# Fitting a minibinder to archaeal ribosomal protein L6

This site on archaeal 50S ribosomal protein L6 poses a problem of mixed chemistry. Methionine, leucine and aromatic rings lie among lysines, an arginine and acidic side chains, so a binder must cover greasy surface without stranding charges away from water.

The target sequence: MVIMYTIDIPEGIKVEESGNTLKITGKLGSNERQFNESLMNVKLEKNQIVIEKTNFKKLDKKASIAIKTFMSEIRNDIKGVNEYYETKMEAVFAHFPMTLEISGKKLIIKNMLGERTARESRIIGDSKVEIKDKTLKIYGTKLDDVMQTAANFRTTTKVKNKDERVFQDGIYFSIE

The starting binder, 64 residues with three helices: SNQLVEILADYFAGNPPEDADEAIRRFEEHFGIEFSPREARYFKREIREYYREHGLLFRSEMHQ

The predicted pose of the binder on its target:
Amino acid sequence: MVIMYTIDIPEGIKVEESGNTLKITGKLGSNERQFNESLMNVKLEKNQIVIEKTNFKKLDKKASIAIKTFMSEIRNDIKGVNEYYETKMEAVFAHFPMTLEISGKKLIIKNMLGERTARESRIIGDSKVEIKDKTLKIYGTKLDDVMQTAANFRTTTKVKNKDERVFQDGIYFSIE
Amino acid sequence: SNQLVEILADYFAGNPPEDADEAIRRFEEHFGIEFSPREARYFKREIREYYREHGLLFRSEMHQ
Repeated sequence: MVIMYTIDIPEGIKVEESGNTLKITGKLGSNERQFNESLMNVKLEKNQIVIEKTNFKKLDKKASIAIKTFMSEIRNDIKGVNEYYETKMEAVFAHFPMTLEISGKKLIIKNMLGERTARESRIIGDSKVEIKDKTLKIYGTKLDDVMQTAANFRTTTKVKNKDERVFQDGIYFSIE
Repeated sequence: SNQLVEILADYFAGNPPEDADEAIRRFEEHFGIEFSPREARYFKREIREYYREHGLLFRSEMHQ
């Protein structure tokens, strides 16, 4: 018995397959997503993506989990090429105002806790960063890249070797 | 609204977490993020509200 899974391709979305990679193109750009060829076969039809297990003996729990994960990722990739994913962060400081600058694929963080050497954090993929005062907006077509960029900014500005309850300077996810 | 809450909710729509605590843990582990206690409390509350508003259920709510 062959179990098939399908994802509908919305109007205006183009999907292309090359090796173990799907390229999804929409009005805002393109996303690419790799899949594990040993666990699933992926086929493109005119209006849908068709996914099958490669294991014929029984339902393999590993393959089922991998397919469900891949389907969720692909749906996110499809949504992102039509509407940007976005997250906001805020620079928090007391005595040492941070200066934030974009330089290529890096966020440059000056004056963190008065440090003379600037910290640098990587912007992942095609993610974009807009800075206004202490607020950062991170956005792009790929959820993974937007969130990894935010995570990088959080980790790069984590206070080390100090009491974090007293020294709360850093870049944090916005909360209202 | 806070788009991070939407990302967290949408990210797990196909495989709902046990509760809001698990939703946060999954996201932290996947992206290598460590939310502050204040961030975690805020987003857990927002995730619960989002699920309620959209008629979504955590796994713990499905098996009672």

All structures and outcomes here are computed rather than measured, and real binding may differ. Each mutant is built on, and compared with, the best design so far: the incumbent. Residues numbered up to 64 are the binder's unless marked otherwise; higher numbers are the target's.

## F27Y/I33E

How does F27Y/I33E fare? Predicted binding is greatly impaired. In the starting design, Phe27 of helix 2 rests on target Met147, and the loop residue Ile33 covers Ala151 and Phe173. The mutant has no reliable pose. Adding a hydroxyl and a charge to these nonpolar contacts is probably costly, though their shares cannot be separated.

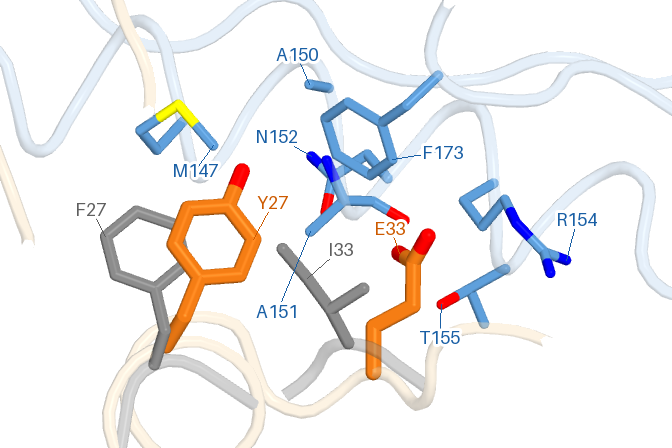
F27Y/I33E overlaid on the incumbent's pose near Met147, Ala151 and Phe173, with old side chains gray, new ones orange and target residues blue. Here and below, any dashes link polar atoms that lie close in one sampled model; the text follows the consensus of the predictions, so the two can differ.

## Q3P/E53R

What does Q3P/E53R do to binding? It enhances predicted binding, and this mutant becomes the incumbent. Gln3, early in helix 1, hydrogen-bonds to the target backbone at Tyr84 and Glu86, whereas Pro3 only grazes Glu86. Position 53, in helix 3, makes no lasting contact either way. Proline is often tolerated in a helix's first turn, but the contacts do not explain the gain.

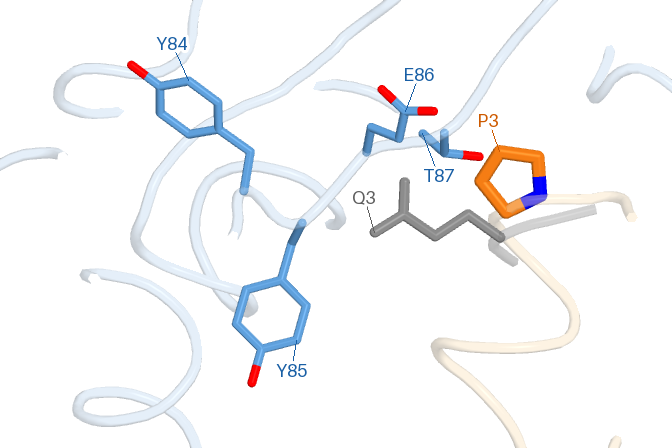
Q3P beside target Tyr84, Tyr85 and Glu86.

## L4R

Is binding lower or higher after L4R? Much lower, by prediction. Leu4 in helix 1 nestles against target Met147 and Phe173, and with arginine there the binder cannot be placed with confidence. These hydrophobic partners presumably offer little to compensate for burying a charge.

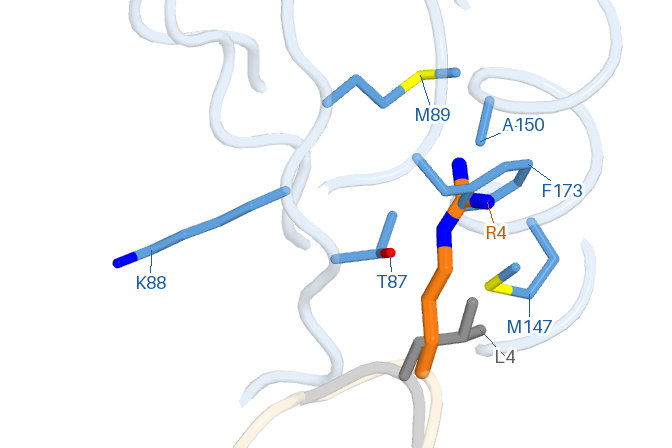
L4R overlaid on the incumbent's pose near target Met147 and Phe173.

## N2D/E34A

What is the outcome of N2D/E34A? Weaker predicted binding. Both positions lie in loops. Asn2 hydrogen-bonds to the backbone of target Ser174, which Asp2 merely brushes. Ala34 makes a backbone hydrogen bond to Arg154 but cannot keep Glu34's salt bridge with Lys158. Either lost polar contact could account for the decline.

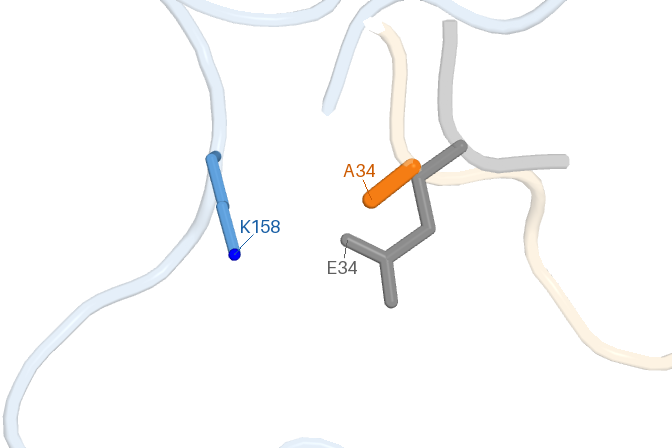
E34A beside target Lys158.

## Y42I

How does Y42I affect binding? It is predicted to impair it. Tyr42 in helix 3 lies across target Ile175 and Glu176, while isoleucine reaches only Ile175. Tyr11 gains a backbone hydrogen bond to Ser72, but Asn2 loses Ser174, Arg38 loses Ile175 and Phe43 loses Phe173. The broad ring may help seat the binder along the target's C-terminal end.

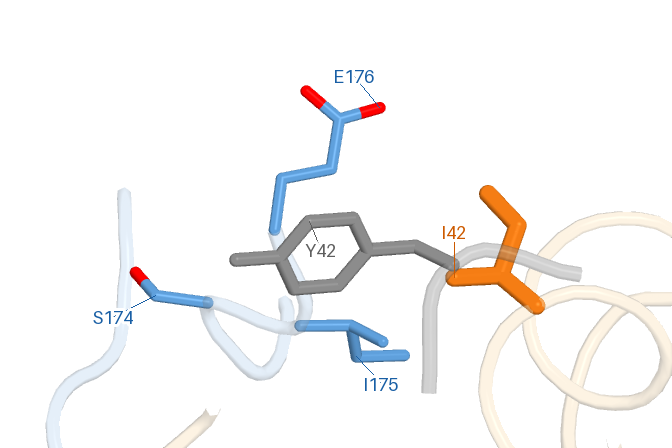
Y42I beside target Ser174, Ile175 and Glu176.

## F31Q

Does binding rise or fall with F31Q? It falls steeply in the prediction. Phe31 in helix 2 presses against target Met147, and the glutamine mutant finds no convincing pose. Aromatic rings pair well with methionine's polarizable sulfur, and a polar amide is probably a poor substitute.

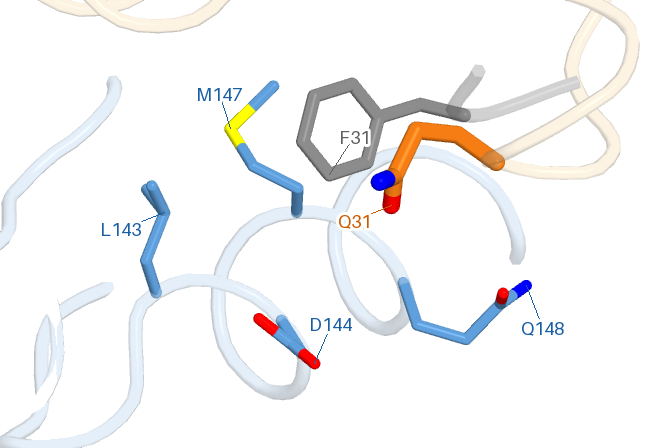
F31Q near target Asp144, Met147 and Gln148.

## F31V

What comes of F31V? Severely impaired predicted binding. Valine keeps the position hydrophobic, yet again no dependable pose emerges. Together with the glutamine result, this suggests that the contact with target Met147 needs phenylalanine's reach and flat face as well as its greasiness.

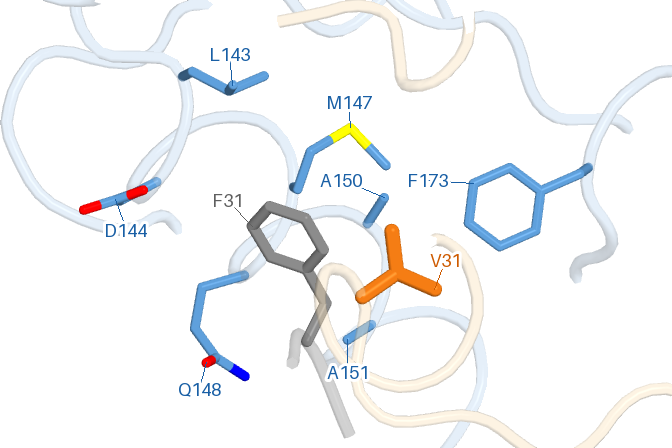
F31V overlaid on the incumbent's pose near target Asp144, Met147 and Gln148.

## G32Y/Y42V

What does G32Y/Y42V do to binding? It sharply weakens modelled binding. The loop residue Gly32 skims target Ala151 and Thr155, and the much larger tyrosine skims only Thr155. Val42 keeps Ile175 but gives up Glu176, and Asn2 loses its bond to Ser174. This echoes Y42I, although replacing a flexible glycine may also strain the loop.

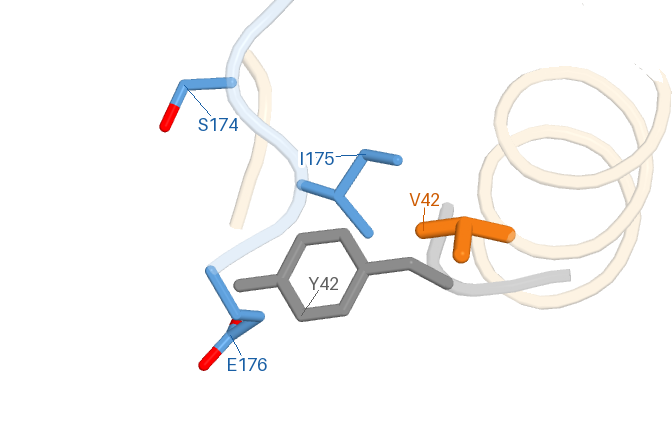
Y42V beside target Ser174, Ile175 and Glu176.

## E6K

Is binding lower or higher after E6K? Far higher, by prediction, and E6K joins Q3P/E53R in the incumbent. Glu6 in helix 1 has no persistent target contact, and Lys6 only brushes Tyr85. The larger changes are nearby: Asp10 now lies against Tyr85 and hydrogen-bonds to it, while Ala13 gains a backbone hydrogen bond to Ser72. Lysine may act indirectly, relieving repulsion with Asp10 one helical turn away.

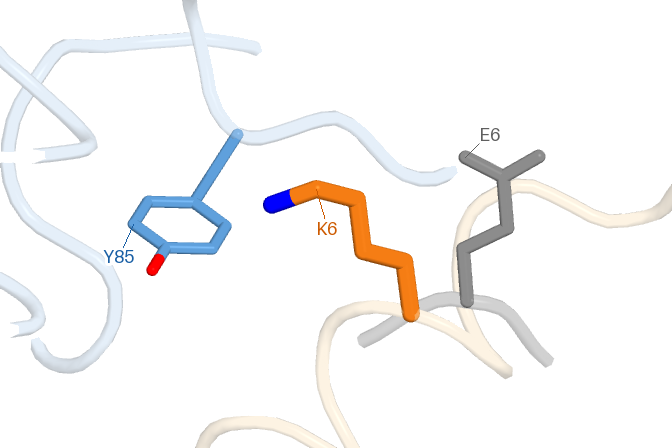
E6K beside target Tyr85.

## I7A/D10R

How does I7A/D10R fare? Predicted binding is greatly impaired. In helix 1, Ile7 spans target Tyr85, Leu143 and Met147; alanine retains only Leu143. Asp10 has a salt bridge with Lys79, a backbone hydrogen bond to Asn76 and its hold on Tyr85. Arg10 instead pairs with Glu73 and Asp144, close to the like charge of target Arg33.

The binder shifts, bringing Lys6 near Lys79 and taking Leu4 off Phe173. The new salt bridges apparently cannot offset the lost packing and added repulsion.

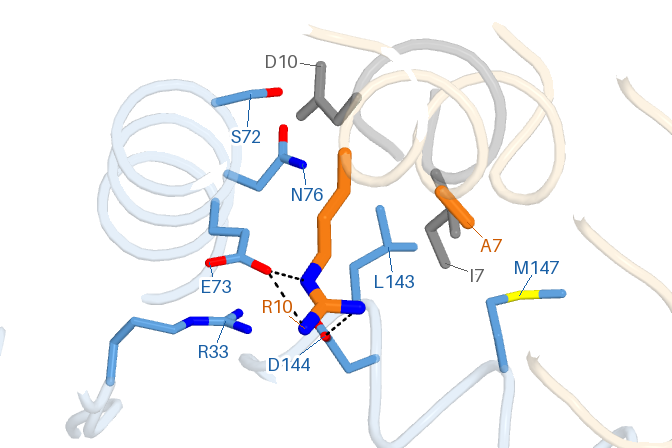
I7A/D10R, with the old binder overlaid on the new pose, near target Arg33, Glu73, Leu143 and Asp144.

## G32M/E39R

What effect does G32M/E39R have? It is expected to weaken binding drastically. Gly32 hardly meets target Thr155, but Glu39 in helix 3 forms a salt bridge with Arg154, leans on Tyr172 and Phe173, and hydrogen-bonds to the latter's backbone. The mutant has no trustworthy pose. Reversing the charge beside Arg154 is a plausible cause, though losing the glycine may matter too.

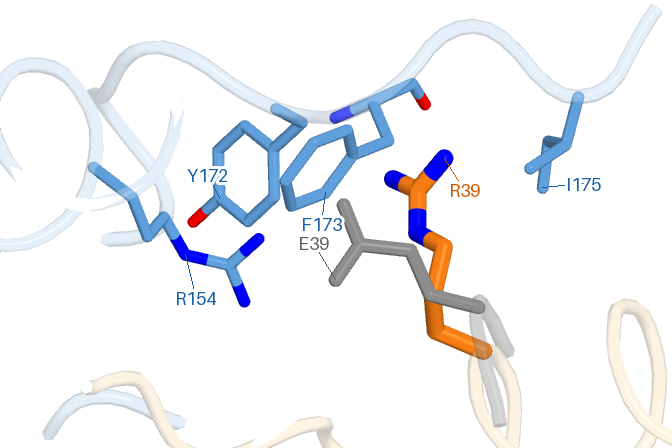
E39R overlaid on the incumbent's pose near target Arg154, Tyr172 and Phe173.

## Y42L

Is binding stronger or weaker with Y42L? Much weaker, as computed. Tyrosine and leucine both contact target Ile175 in this background. Arg38 loses its own contact with Ile175, while Phe31 gains one with Gln148. These modest changes do not explain so large a drop.

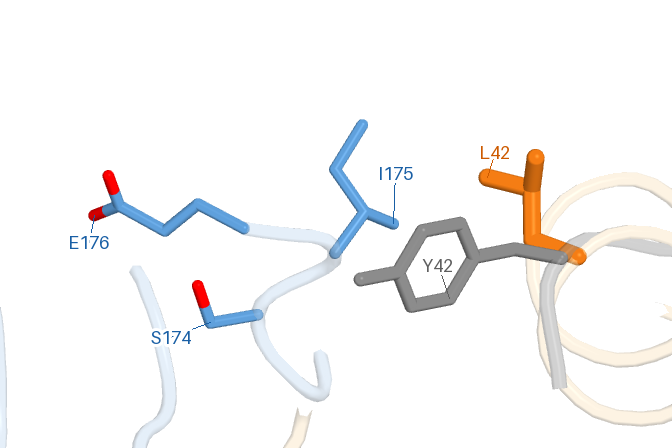
Y42L beside target Ser174, Ile175 and Glu176.

## D10N/S36T

What is the outcome of D10N/S36T? Reduced predicted binding. Asn10 keeps none of aspartate's contacts with target Asn76, Lys79 and Tyr85, while Ile7 loses Met147 and Ala13 loses Ser72. In the loop before helix 3, Thr36 settles on Tyr172, which serine only grazed. Since asparagine nearly matches aspartate in shape, the missing charge is a likely culprit, though it is not tested alone.

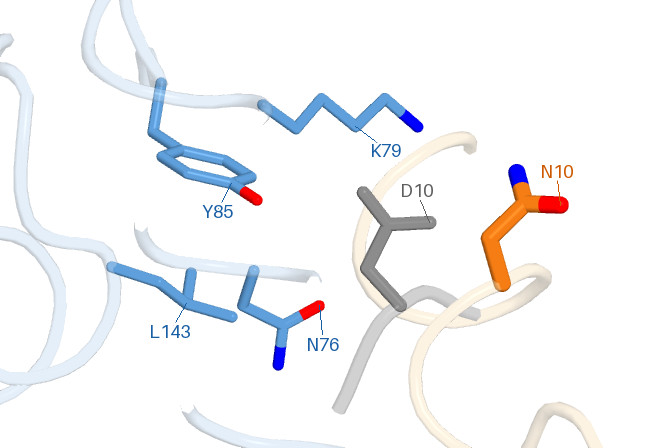
D10N near target Asn76, Lys79 and Tyr85.

## Y42I on the E6K background

What does Y42I do with Lys6 in place? It strongly impairs predicted binding. Position 42 still contacts target Ile175, and Tyr11 gains Leu143, but packing is lost between Ile7 and Tyr85, Glu39 and Phe173, and Phe43 and Ile175. As before, removing the tyrosine seems to unsettle other parts of the interface.

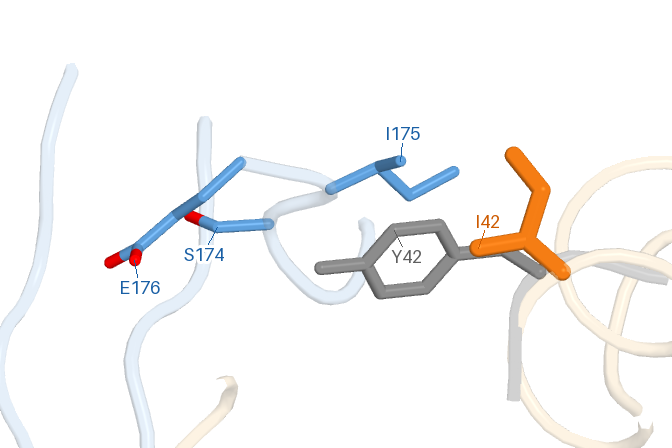
Y42I near target Ser174, Ile175 and Glu176.

## F35Y

Is binding lower or higher after F35Y? Far lower, by prediction. The loop residue Phe35 sits against target Phe173, and one added hydroxyl leaves the binder without a well-defined pose. There may be no room for that group, or no hydrogen-bond partner to replace the water it sheds.

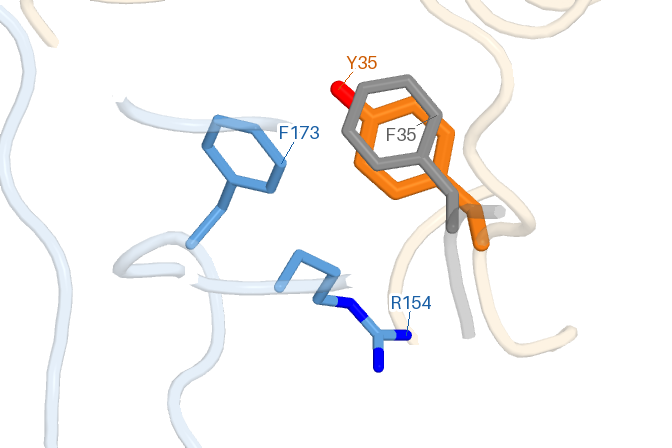
F35Y near target Arg154 and Phe173.

## P3Y/L4M

What comes of P3Y/L4M? A large loss of predicted binding. Pro3 rests on target Glu86, and Leu4 on Met147 and Phe173; neither replacement holds a stable contact. The binder moves, gaining contacts with Gln148 and Thr155, while Asn2 loses Ser174, Ile7 loses Tyr85 and Asp10 loses Asn76. The start of helix 1 may fit best with compact side chains.

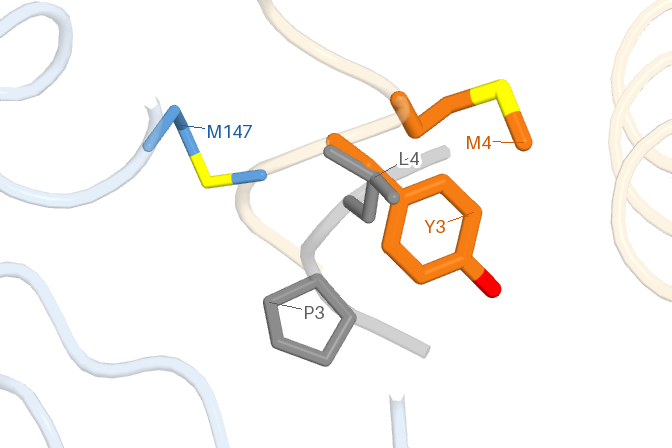
P3Y/L4M, with the old binder overlaid on the new pose, near target Met147.

## S36T/I47L

What does S36T/I47L do to binding? It enhances predicted binding, and both mutations are kept. Ser36 lightly touches target Arg154 and Tyr172, whereas threonine, with its extra methyl, packs against Tyr172. Position 47 in helix 3 has no regular target contact before or after. Meanwhile, Glu34 and Glu39 lose their bonds to Arg154, and Glu39 leaves Tyr172. Threonine's packing may outweigh those losses, or leucine may stabilize the helix; neither mutation is tested alone.

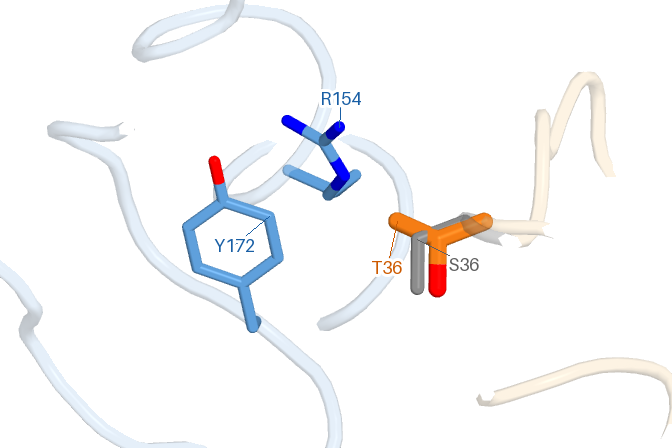
S36T beside target Arg154 and Tyr172.

## Q3P/E6K/S36T/I47L/E53R

The best design of the series carries these five mutations. Its interface is modelled with confidence, and its predicted binding is far better than the starting design's.

Its sequence: SNPLVKILADYFAGNPPEDADEAIRRFEEHFGIEFTPREARYFKRELREYYRRHGLLFRSEMHQ

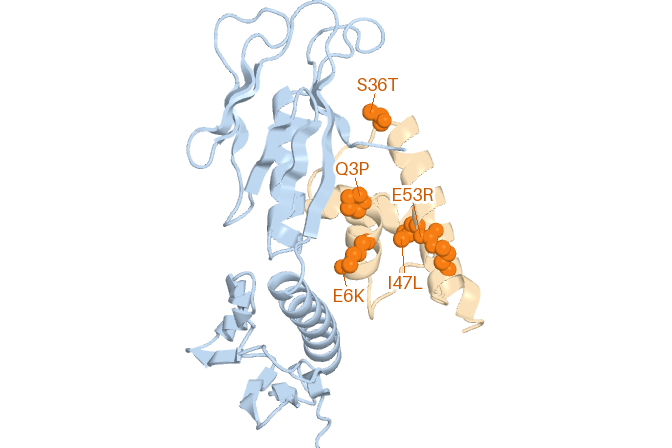
The final complex, with the target pale blue, the binder pale orange and side chains that differ from the start as orange spheres.

## What this target wants from a binder

The predictions favor close-fitting hydrophobic cover for target Met147 and Phe173, supplied by binder Leu4, Ile7, Phe27, Phe31, Ile33, Phe35 and Phe43. Single mutations make the clearest case for leucine at 4 and phenylalanine at 31 and 35. Beside target Ile175, they favor tyrosine at 42 over branched aliphatic side chains.

Around that center, the favored design has Asp10 facing target Lys79 and Tyr85, with Lys6 a turn away. Asn2 bonds to Ser174, Glu34 pairs with Lys158, Thr36 rests on Tyr172, and Glu39 bonds to the backbone of Phe173. Apart from Lys6, these polar choices rest on paired mutations and are less certain, as are Pro3 and Gly32.

The predictions argue against adding charges or hydroxyls to the hydrophobic center, shrinking its side chains, or placing positive charges near target Lys79 and Arg154.